# Fitting a nanobody to a PadR regulator

How do you cover a greasy patch of protein when charges sit all around it? The target here, a PadR N-terminal domain-containing transcription regulator from Lactobacillales, offers a mostly helical site where methionine, leucine and aromatic side chains mingle with lysine, arginine and acids. A binder has to bury the nonpolar surface without stripping water from a charge and leaving it unpartnered.

Every structure here is computed, and every binding verdict is a prediction from a modelled interface rather than a measurement.

Target: MNNQLNKGVIDLFLLLLLKKKDNYGYELTKISAENLNITEGAVYPVLRRLAKMGYLEIYQKVENKREKKFYRLNEKGLQYLEMLLSEWNNIDEAIKKFK

Starting nanobody: QVQLVESGGGLVQAGGSLRLSCAASGYTSSILGMGWYRQAPGKERELVAGISWSNGNTYYADSVKGRFTISRDNAKNTVYLQMNSLKPEDTAVYYCAAIGGLFSDEDYWGQGTQVTVSS

Co-folded model of the target and the binder:
Amino acid sequence: MNNQLNKGVIDLFLLLLLKKKDNYGYELTKISAENLNITEGAVYPVLRRLAKMGYLEIYQKVENKREKKFYRLNEKGLQYLEMLLSEWNNIDEAIKKFK
Amino acid sequence: QVQLVESGGGLVQAGGSLRLSCAASGYTSSILGMGWYRQAPGKERELVAGISWSNGNTYYADSVKGRFTISRDNAKNTVYLQMNSLKPEDTAVYYCAAIGGLFSDEDYWGQGTQVTVSS
Repeated sequence: MNNQLNKGVIDLFLLLLLKKKDNYGYELTKISAENLNITEGAVYPVLRRLAKMGYLEIYQKVENKREKKFYRLNEKGLQYLEMLLSEWNNIDEAIKKFK
Repeated sequence: QVQLVESGGGLVQAGGSLRLSCAASGYTSSILGMGWYRQAPGKERELVAGISWSNGNTYYADSVKGRFTISRDNAKNTVYLQMNSLKPEDTAVYYCAAIGGLFSDEDYWGQGTQVTVSS
């Protein structure tokens, strides 16, 4: 199990997408599955968990004449993203030293 | 592989104070931060406060800003939630949580401690 990729890696990717712009669940899940080479079924629970943990706000928006549930990165989610990026950058720098 | 133990809950009159503690043990070197959530009867669990290990930044729900303070004791891997000016609306089970970062397979939660604020 493992997901996977560790759940923290999926967290990081979803938060990066939402830092760029608000988006709806289907699109977020589709982009993440394609880029991380995992199933949409592995991504969607992580998106829901991030919202439940208080990192995302959810709102309704009409787009292309349809109501869609959009997610927005909030201040707490941005702080979590920064923690994950710091960890990622430390690893990247360590790897660069020995390439 | 991380265990969290909460303490400090109880019954208090409105306007009073309580201090919650959460001690982390096990493989704690992977923790990026810790926080508190609460769940009142019939409601969803909500984020109350948190603190980051990397820069010490804290965050609070709007409903508790100015009344609650989160802090940590690095020597003991313990976080505290000082709750002042308590209101009946603060009545809930309070849960400690730890953020495991990129390599964590799971979120870590304590067992919860009841806080009851009587009017």

Numbering runs sequentially along each chain and follows no antibody scheme. Replacements are always in the nanobody, and each mutant is built from and compared with the reference, the best design so far.

## L32E

Is the L32E mutant predicted to hold the target more tightly?

Result: Seemingly not; its grip loosens.

Leu32 in CDR1 rests against the target's Met83. Glutamate puts a charge beside that nonpolar side chain, probably at the cost of shedding water, and the mutant cannot be placed with confidence.

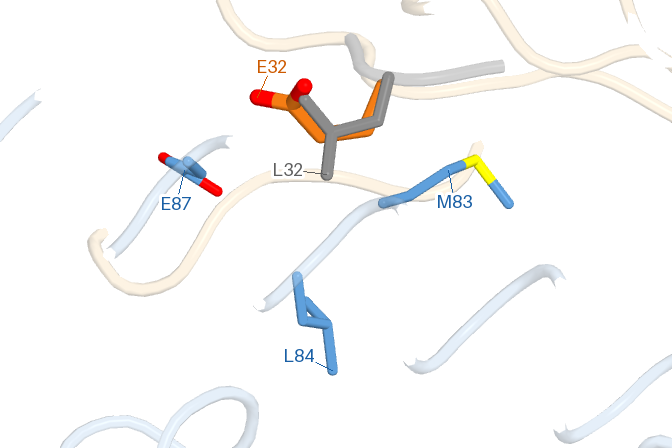
L32E laid onto the earlier pose near target Met83, Leu84 and Glu87, with the old side chain gray, the new one orange and target residues blue. In every panel, a dashed line is a polar contact in that particular model; the description keeps to bonds found in a majority of the models.

## F103T

Is F103T expected to be a poorer binder than the reference?

Result: Yes, a poorer one.

Phe103 in CDR3 lies against target Glu87 and Ile91, while its backbone hydrogen-bonds to target Asn6. No reliable pose emerges with threonine, which probably offers too little surface to replace the ring.

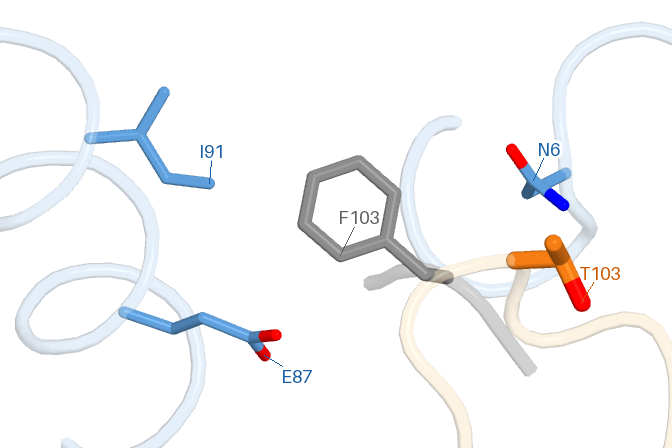
F103T laid onto the earlier pose, with target Asn6, Glu87 and Ile91.

## G101N and D107E

What is the impact of G101N with D107E?

Result: Predicted binding strength decreases.

In CDR3, Gly101 grazes target Gly8, Leu84 and Glu87, and Asp107 forms salt bridges with target Lys7 and Arg49. Asparagine adds bulk, while glutamate moves the charge one carbon farther out. The pose becomes uncertain, and either replacement could be responsible.

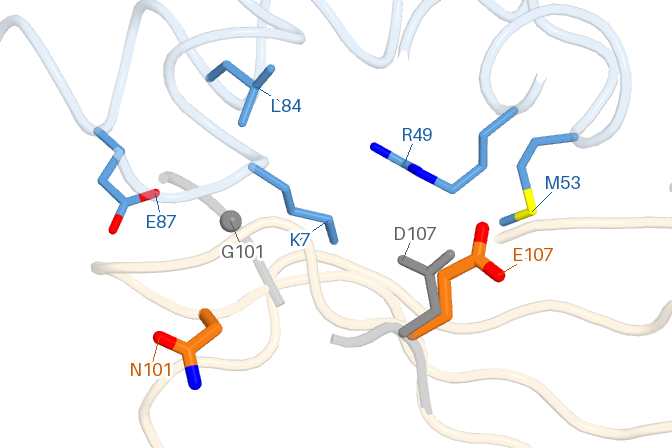
G101N and D107E laid onto the earlier pose, with target Lys7, Arg49, Leu84 and Glu87.

## L32I and I99R

Before ordering L32I with I99R, should we expect the pair to hurt binding?

Result: No, it is predicted to help.

Ile32 keeps leucine's contact with target Met83 and adds Leu84. In CDR3, Ile99 touches target Tyr80 and Met83; arginine keeps Tyr80 and hydrogen-bonds to target Tyr55, but comes close to the like charge of target Arg49. The nanobody's Lys65 also gains a salt bridge with target Glu75. Neither replacement can be credited alone, and both enter the new reference.

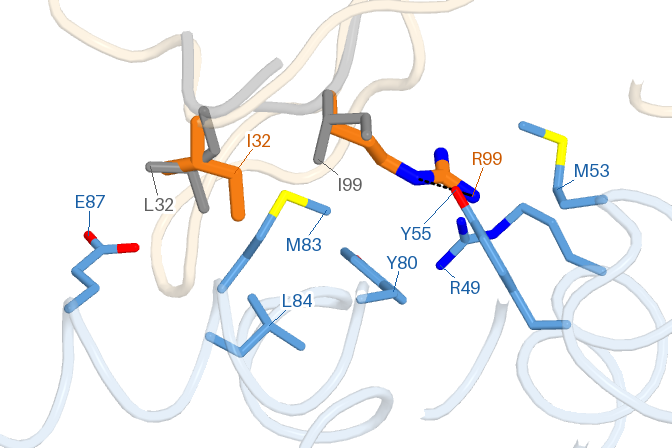
L32I and I99R with target Arg49, Tyr55, Tyr80, Met83 and Leu84.

## D107W

How does D107W look for binding?

Result: Unremarkable, with predicted binding about the same.

Asp107 gives up its salt bridge with target Arg49, and tryptophan settles against target Met53, Tyr55 and Tyr80. Elsewhere, the nanobody's Ile32, Leu47 and Ser54 gain contacts, but its Leu102 loses touch with target Val9 and Leu12 and its backbone hydrogen bond to target Glu87. The changes seem to cancel, and Asp107 stays.

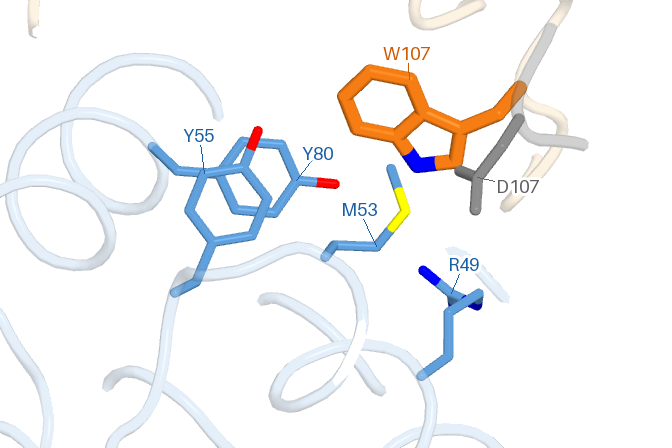
D107W with target Arg49, Met53, Tyr55 and Tyr80.

## S54K and F103L

Would S54K with F103L be expected to raise or lower binding?

Result: Lower it, most likely, and by a lot.

Ser54 in CDR2 skims target Glu82, Met83 and Ser86, and Phe103 covers target Ile91. Lysine might in principle pair with Glu82, and leucine remains nonpolar, yet the model finds no convincing complex. The two effects cannot be separated.

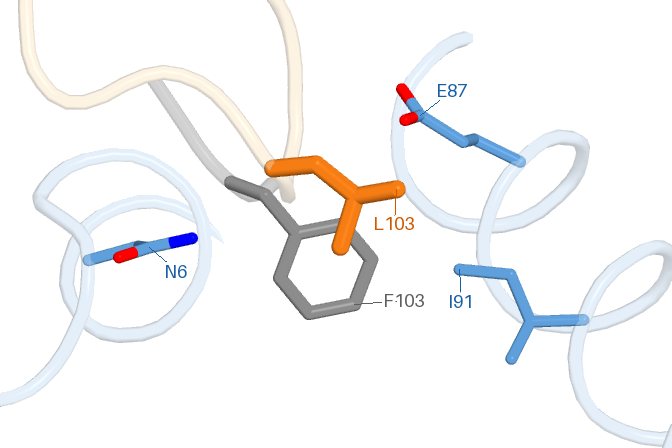
F103L with target Asn6, Glu87 and Ile91.

## F103I

Does the F103I mutant grip the modelled target more tightly?

Result: Seemingly not; its grip loosens sharply.

Here the ring over target Ile91 is replaced on its own, and the pose is again unresolved. Since isoleucine and threonine both fall short, the position probably needs phenylalanine's size or flat shape as well as its greasiness.

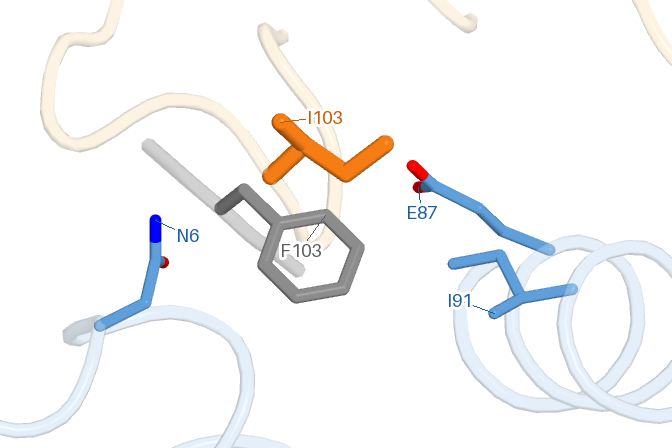
F103I with target Asn6, Glu87 and Ile91.

## G101N

Is G101N alone predicted to be a poorer binder than the reference?

Result: Yes, a far poorer one.

Gly101 passes lightly over target Gly8, Leu84 and Glu87. Asparagine may crowd them or disturb a bend that glycine makes easily, and no dependable pose remains. It could therefore account for the earlier loss with D107E, leaving Glu107's own effect unknown.

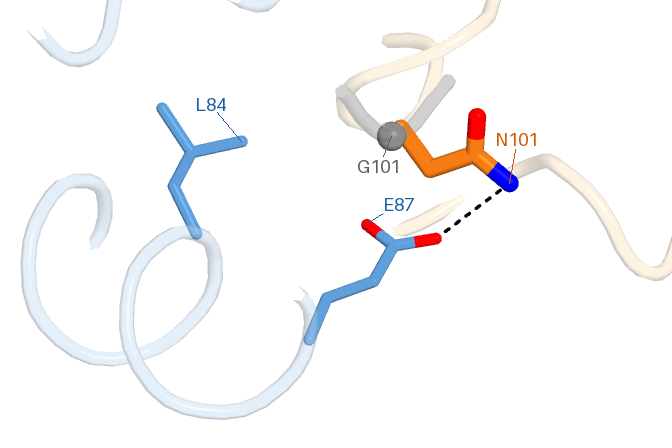
G101N with target Leu84 and Glu87.

## Y59T

What does Y59T do to binding strength?

Result: Predicted binding strength decreases.

Tyr59 in CDR2 lies along target Lys76 and Gln79, whose carbon chains suit an aromatic face. Threonine keeps a hydroxyl but probably lacks the reach, and the model loses confidence in the complex.

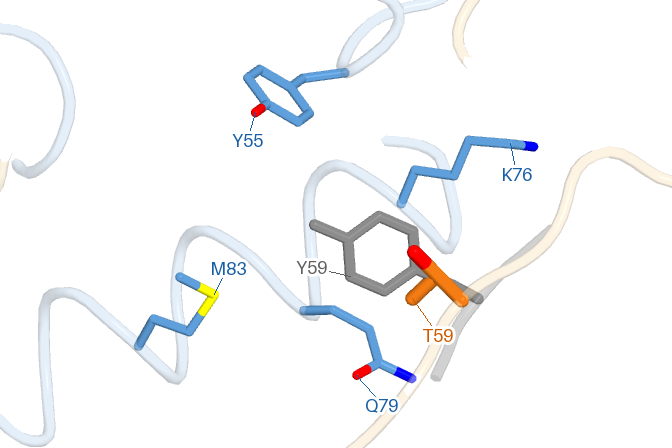
Y59T with target Tyr55, Lys76, Gln79 and Met83.

## G101E

Before G101E goes on the order sheet, is it expected to hurt binding?

Result: Yes, predicted binding suffers badly.

Glutamate brings bulk and a negative charge to where Gly101 brushes target Leu84 and Glu87, and no firm pose is found. Repulsion may contribute, but neutral asparagine also fares badly, so space or backbone shape is the simpler explanation.

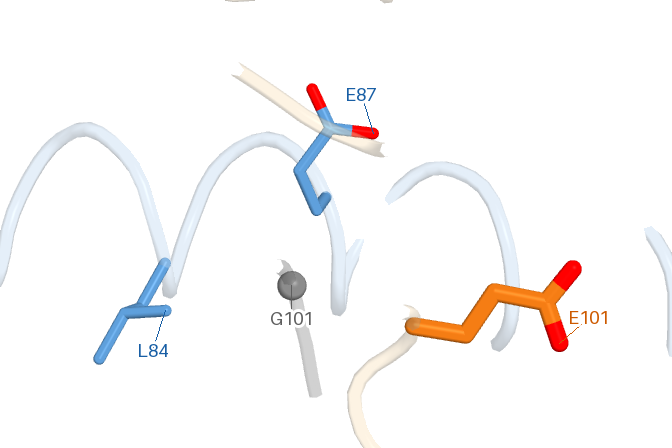
G101E with target Leu84 and Glu87.

## S54G

How does S54G look for binding?

Result: Poor; predicted binding deteriorates.

Ser54 makes only glancing contact with target Glu82, Met83 and Ser86, yet removing its side chain leaves the placement in doubt. Those contacts hardly explain the loss; glycine may make CDR2 too flexible.

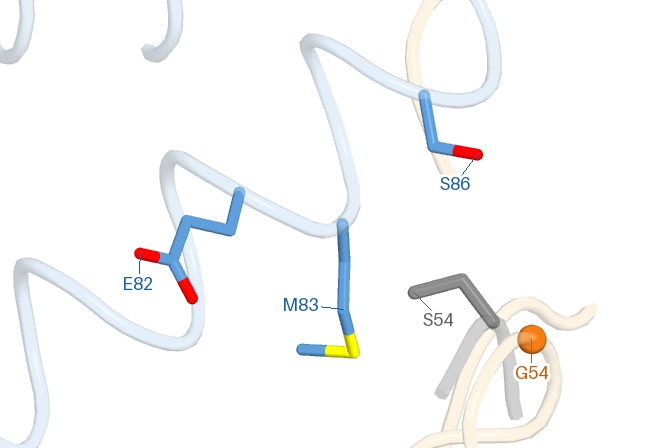
S54G with target Glu82, Met83 and Ser86.

## I32V

Relative to the reference, should I32V raise or lower predicted binding?

Result: Lower it considerably, most likely.

Valine keeps isoleucine's branch next to the backbone but is one carbon smaller. That carbon may be what lets Ile32 span target Met83 and Leu84, since without it the nanobody has no trustworthy pose.

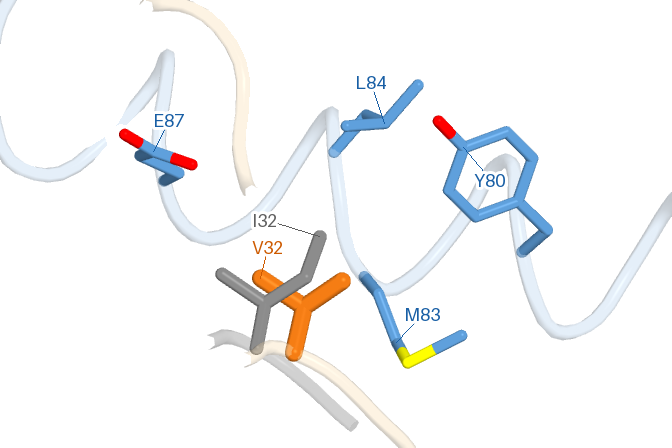
I32V with target Tyr80, Met83, Leu84 and Glu87.

## G33S

Is the G33S mutant expected to hold on more tightly?

Result: Seemingly not; its grip becomes much looser.

Gly33 in CDR1 just reaches target Met83. Even serine's small side chain leaves the complex poorly defined, perhaps because it puts a polar hydroxyl where Met83 needs room.

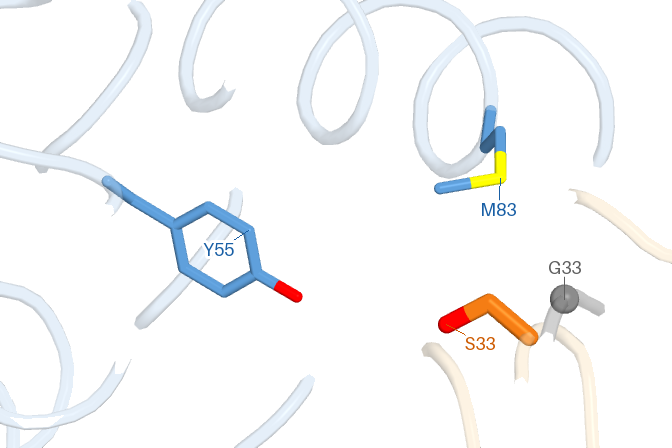
G33S with target Tyr55 and Met83.

## S52A and N57Q

Is the mutant with S52A and N57Q a poorer binder in the model?

Result: Yes, much poorer.

In CDR2, Ser52 sits against target Met83 and Asn57 brushes target Gln79. Removing one hydroxyl and lengthening one amide look like mild changes, but together they yield no credible pose. The contacts do not reveal which matters, or why.

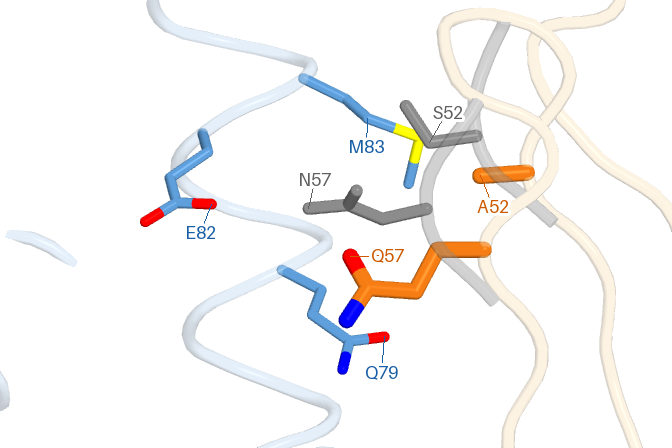
S52A and N57Q with target Gln79, Glu82 and Met83.

## L102T

What is the impact of L102T?

Result: Predicted binding strength decreases steeply.

Leu102 in CDR3 nestles among target Val9, Leu12, Leu84, Glu87 and Trp88, with backbone hydrogen bonds to Val9 and Glu87. Threonine would probably underfill this largely nonpolar pocket and bury a hydroxyl in it. The model cannot settle on a placement.

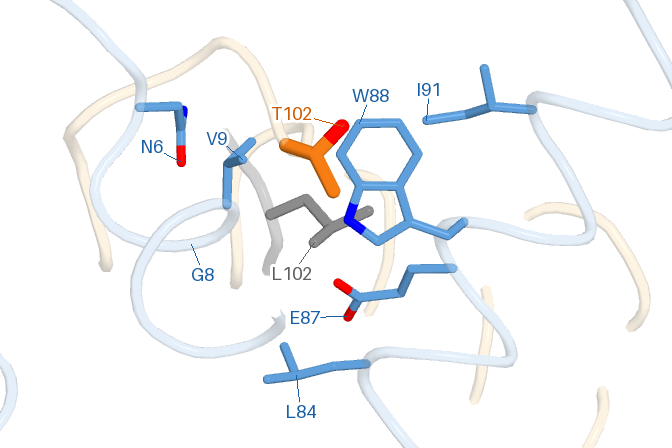
L102T with target Val9, Leu84, Glu87 and Trp88.

## G100R

Before ordering G100R, should we expect it to hurt binding?

Result: No, it is predicted to help.

Gly100 in CDR3 has only a faint contact with target Tyr80. Arginine extends along target Lys7 and Arg49 and forms a salt bridge with target Asp11, while its backbone hydrogen-bonds to Tyr80. The nanobody's Asp105 also gains contact with Lys7. These additions apparently outweigh the nearby positive charge of Arg49, and Arg100 joins the reference.

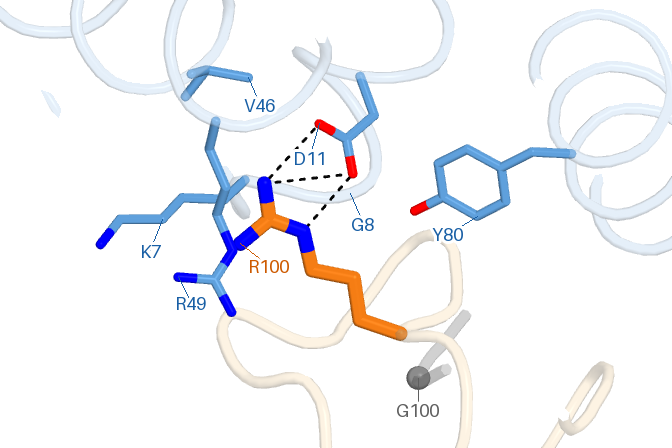
G100R with target Lys7, Asp11, Arg49 and Tyr80.

## I32L

How does restoring leucine with I32L look for binding?

Result: Poor; predicted binding deteriorates.

Both isomers touch target Met83 and Leu84, so the contacts alone do not explain the difference. Isoleucine may simply fit more snugly. This mutant isolates an advantage for Ile32, which stays.

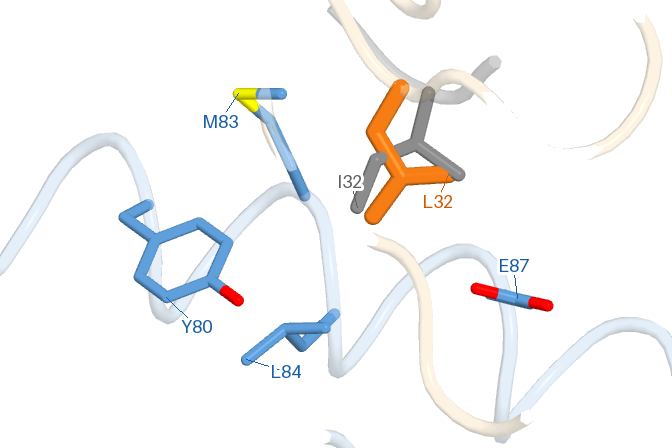
I32L with target Tyr80, Met83, Leu84 and Glu87.

## S104F

Would S104F be expected to raise or lower binding?

Result: Lower it substantially, most likely.

Ser104 in CDR3 shares a backbone-to-backbone hydrogen bond with target Gly8. Phenylalanine has the same backbone atoms, but its ring may keep the chains from approaching closely enough. No well-supported pose is obtained.

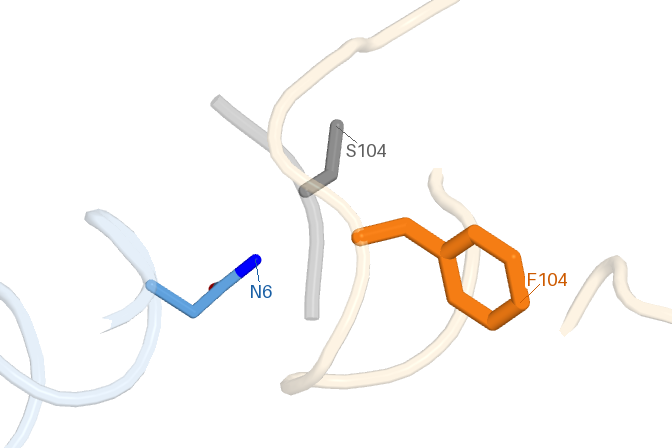
S104F with target Asn6.

## R99I

Is the R99I mutant predicted to hold the target more tightly?

Result: Seemingly yes, and far more tightly.

Restoring isoleucine sacrifices Arg99's hydrogen bond to target Tyr55 but keeps the contacts with target Tyr80 and Met83. The nanobody's Tyr59 now reaches Met83 too, and its Asp107 lies against target Arg49. A compact nonpolar side chain probably suits this patch better than a charged one, at least with Arg100 next door. That suggests Ile32 drove the earlier paired gain. Ile99 is kept.

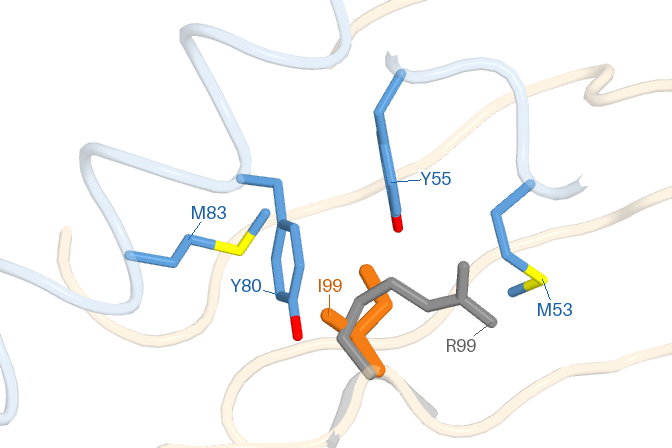
R99I with target Met53, Tyr55, Tyr80 and Met83.

## The best design

The best design differs from the start only by L32I and G100R. It has a confidently modelled interface and is predicted to bind far better than the starting nanobody.

Final nanobody: QVQLVESGGGLVQAGGSLRLSCAASGYTSSIIGMGWYRQAPGKERELVAGISWSNGNTYYADSVKGRFTISRDNAKNTVYLQMNSLKPEDTAVYYCAAIRGLFSDEDYWGQGTQVTVSS

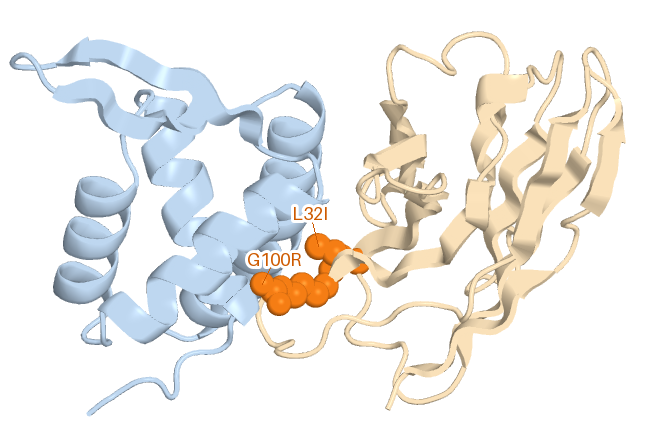
The final complex, with the target pale blue, the nanobody pale orange and the L32I and G100R side chains as orange spheres.

## What this target wants from a binder

The predictions favor close nonpolar packing around target Tyr80, Met83 and Leu84, supplied by isoleucines at nanobody positions 32 and 99. Position 102 suits a leucine that fills the pocket beside target Val9, Leu12 and Trp88. Aromatic rings are preferred at 103, over target Ile91, and at 59, along target Lys76 and Gln79. In the framework, Tyr37 and Trp109 meet target Met53 and Leu47 meets target Lys76, though none of the three is varied here.

Charge is favored where it finds a partner, above all Arg100 with target Asp11. Asp107 pairs with target Arg49, although tryptophan there is predicted to do about as well. Backbone hydrogen bonds from Leu102 and Ser104 to target Val9 and Gly8 help position CDR3.

The predictions argue against charge at 32 or 99, smaller side chains at 32, 54, 59, 102 or 103, and added bulk at Gly33, Gly101 or Ser104. A light contact does not imply spare room: of the neighboring glycines at 100 and 101, only the first gains from a side chain in these models, apparently because its arginine can reach an opposite charge.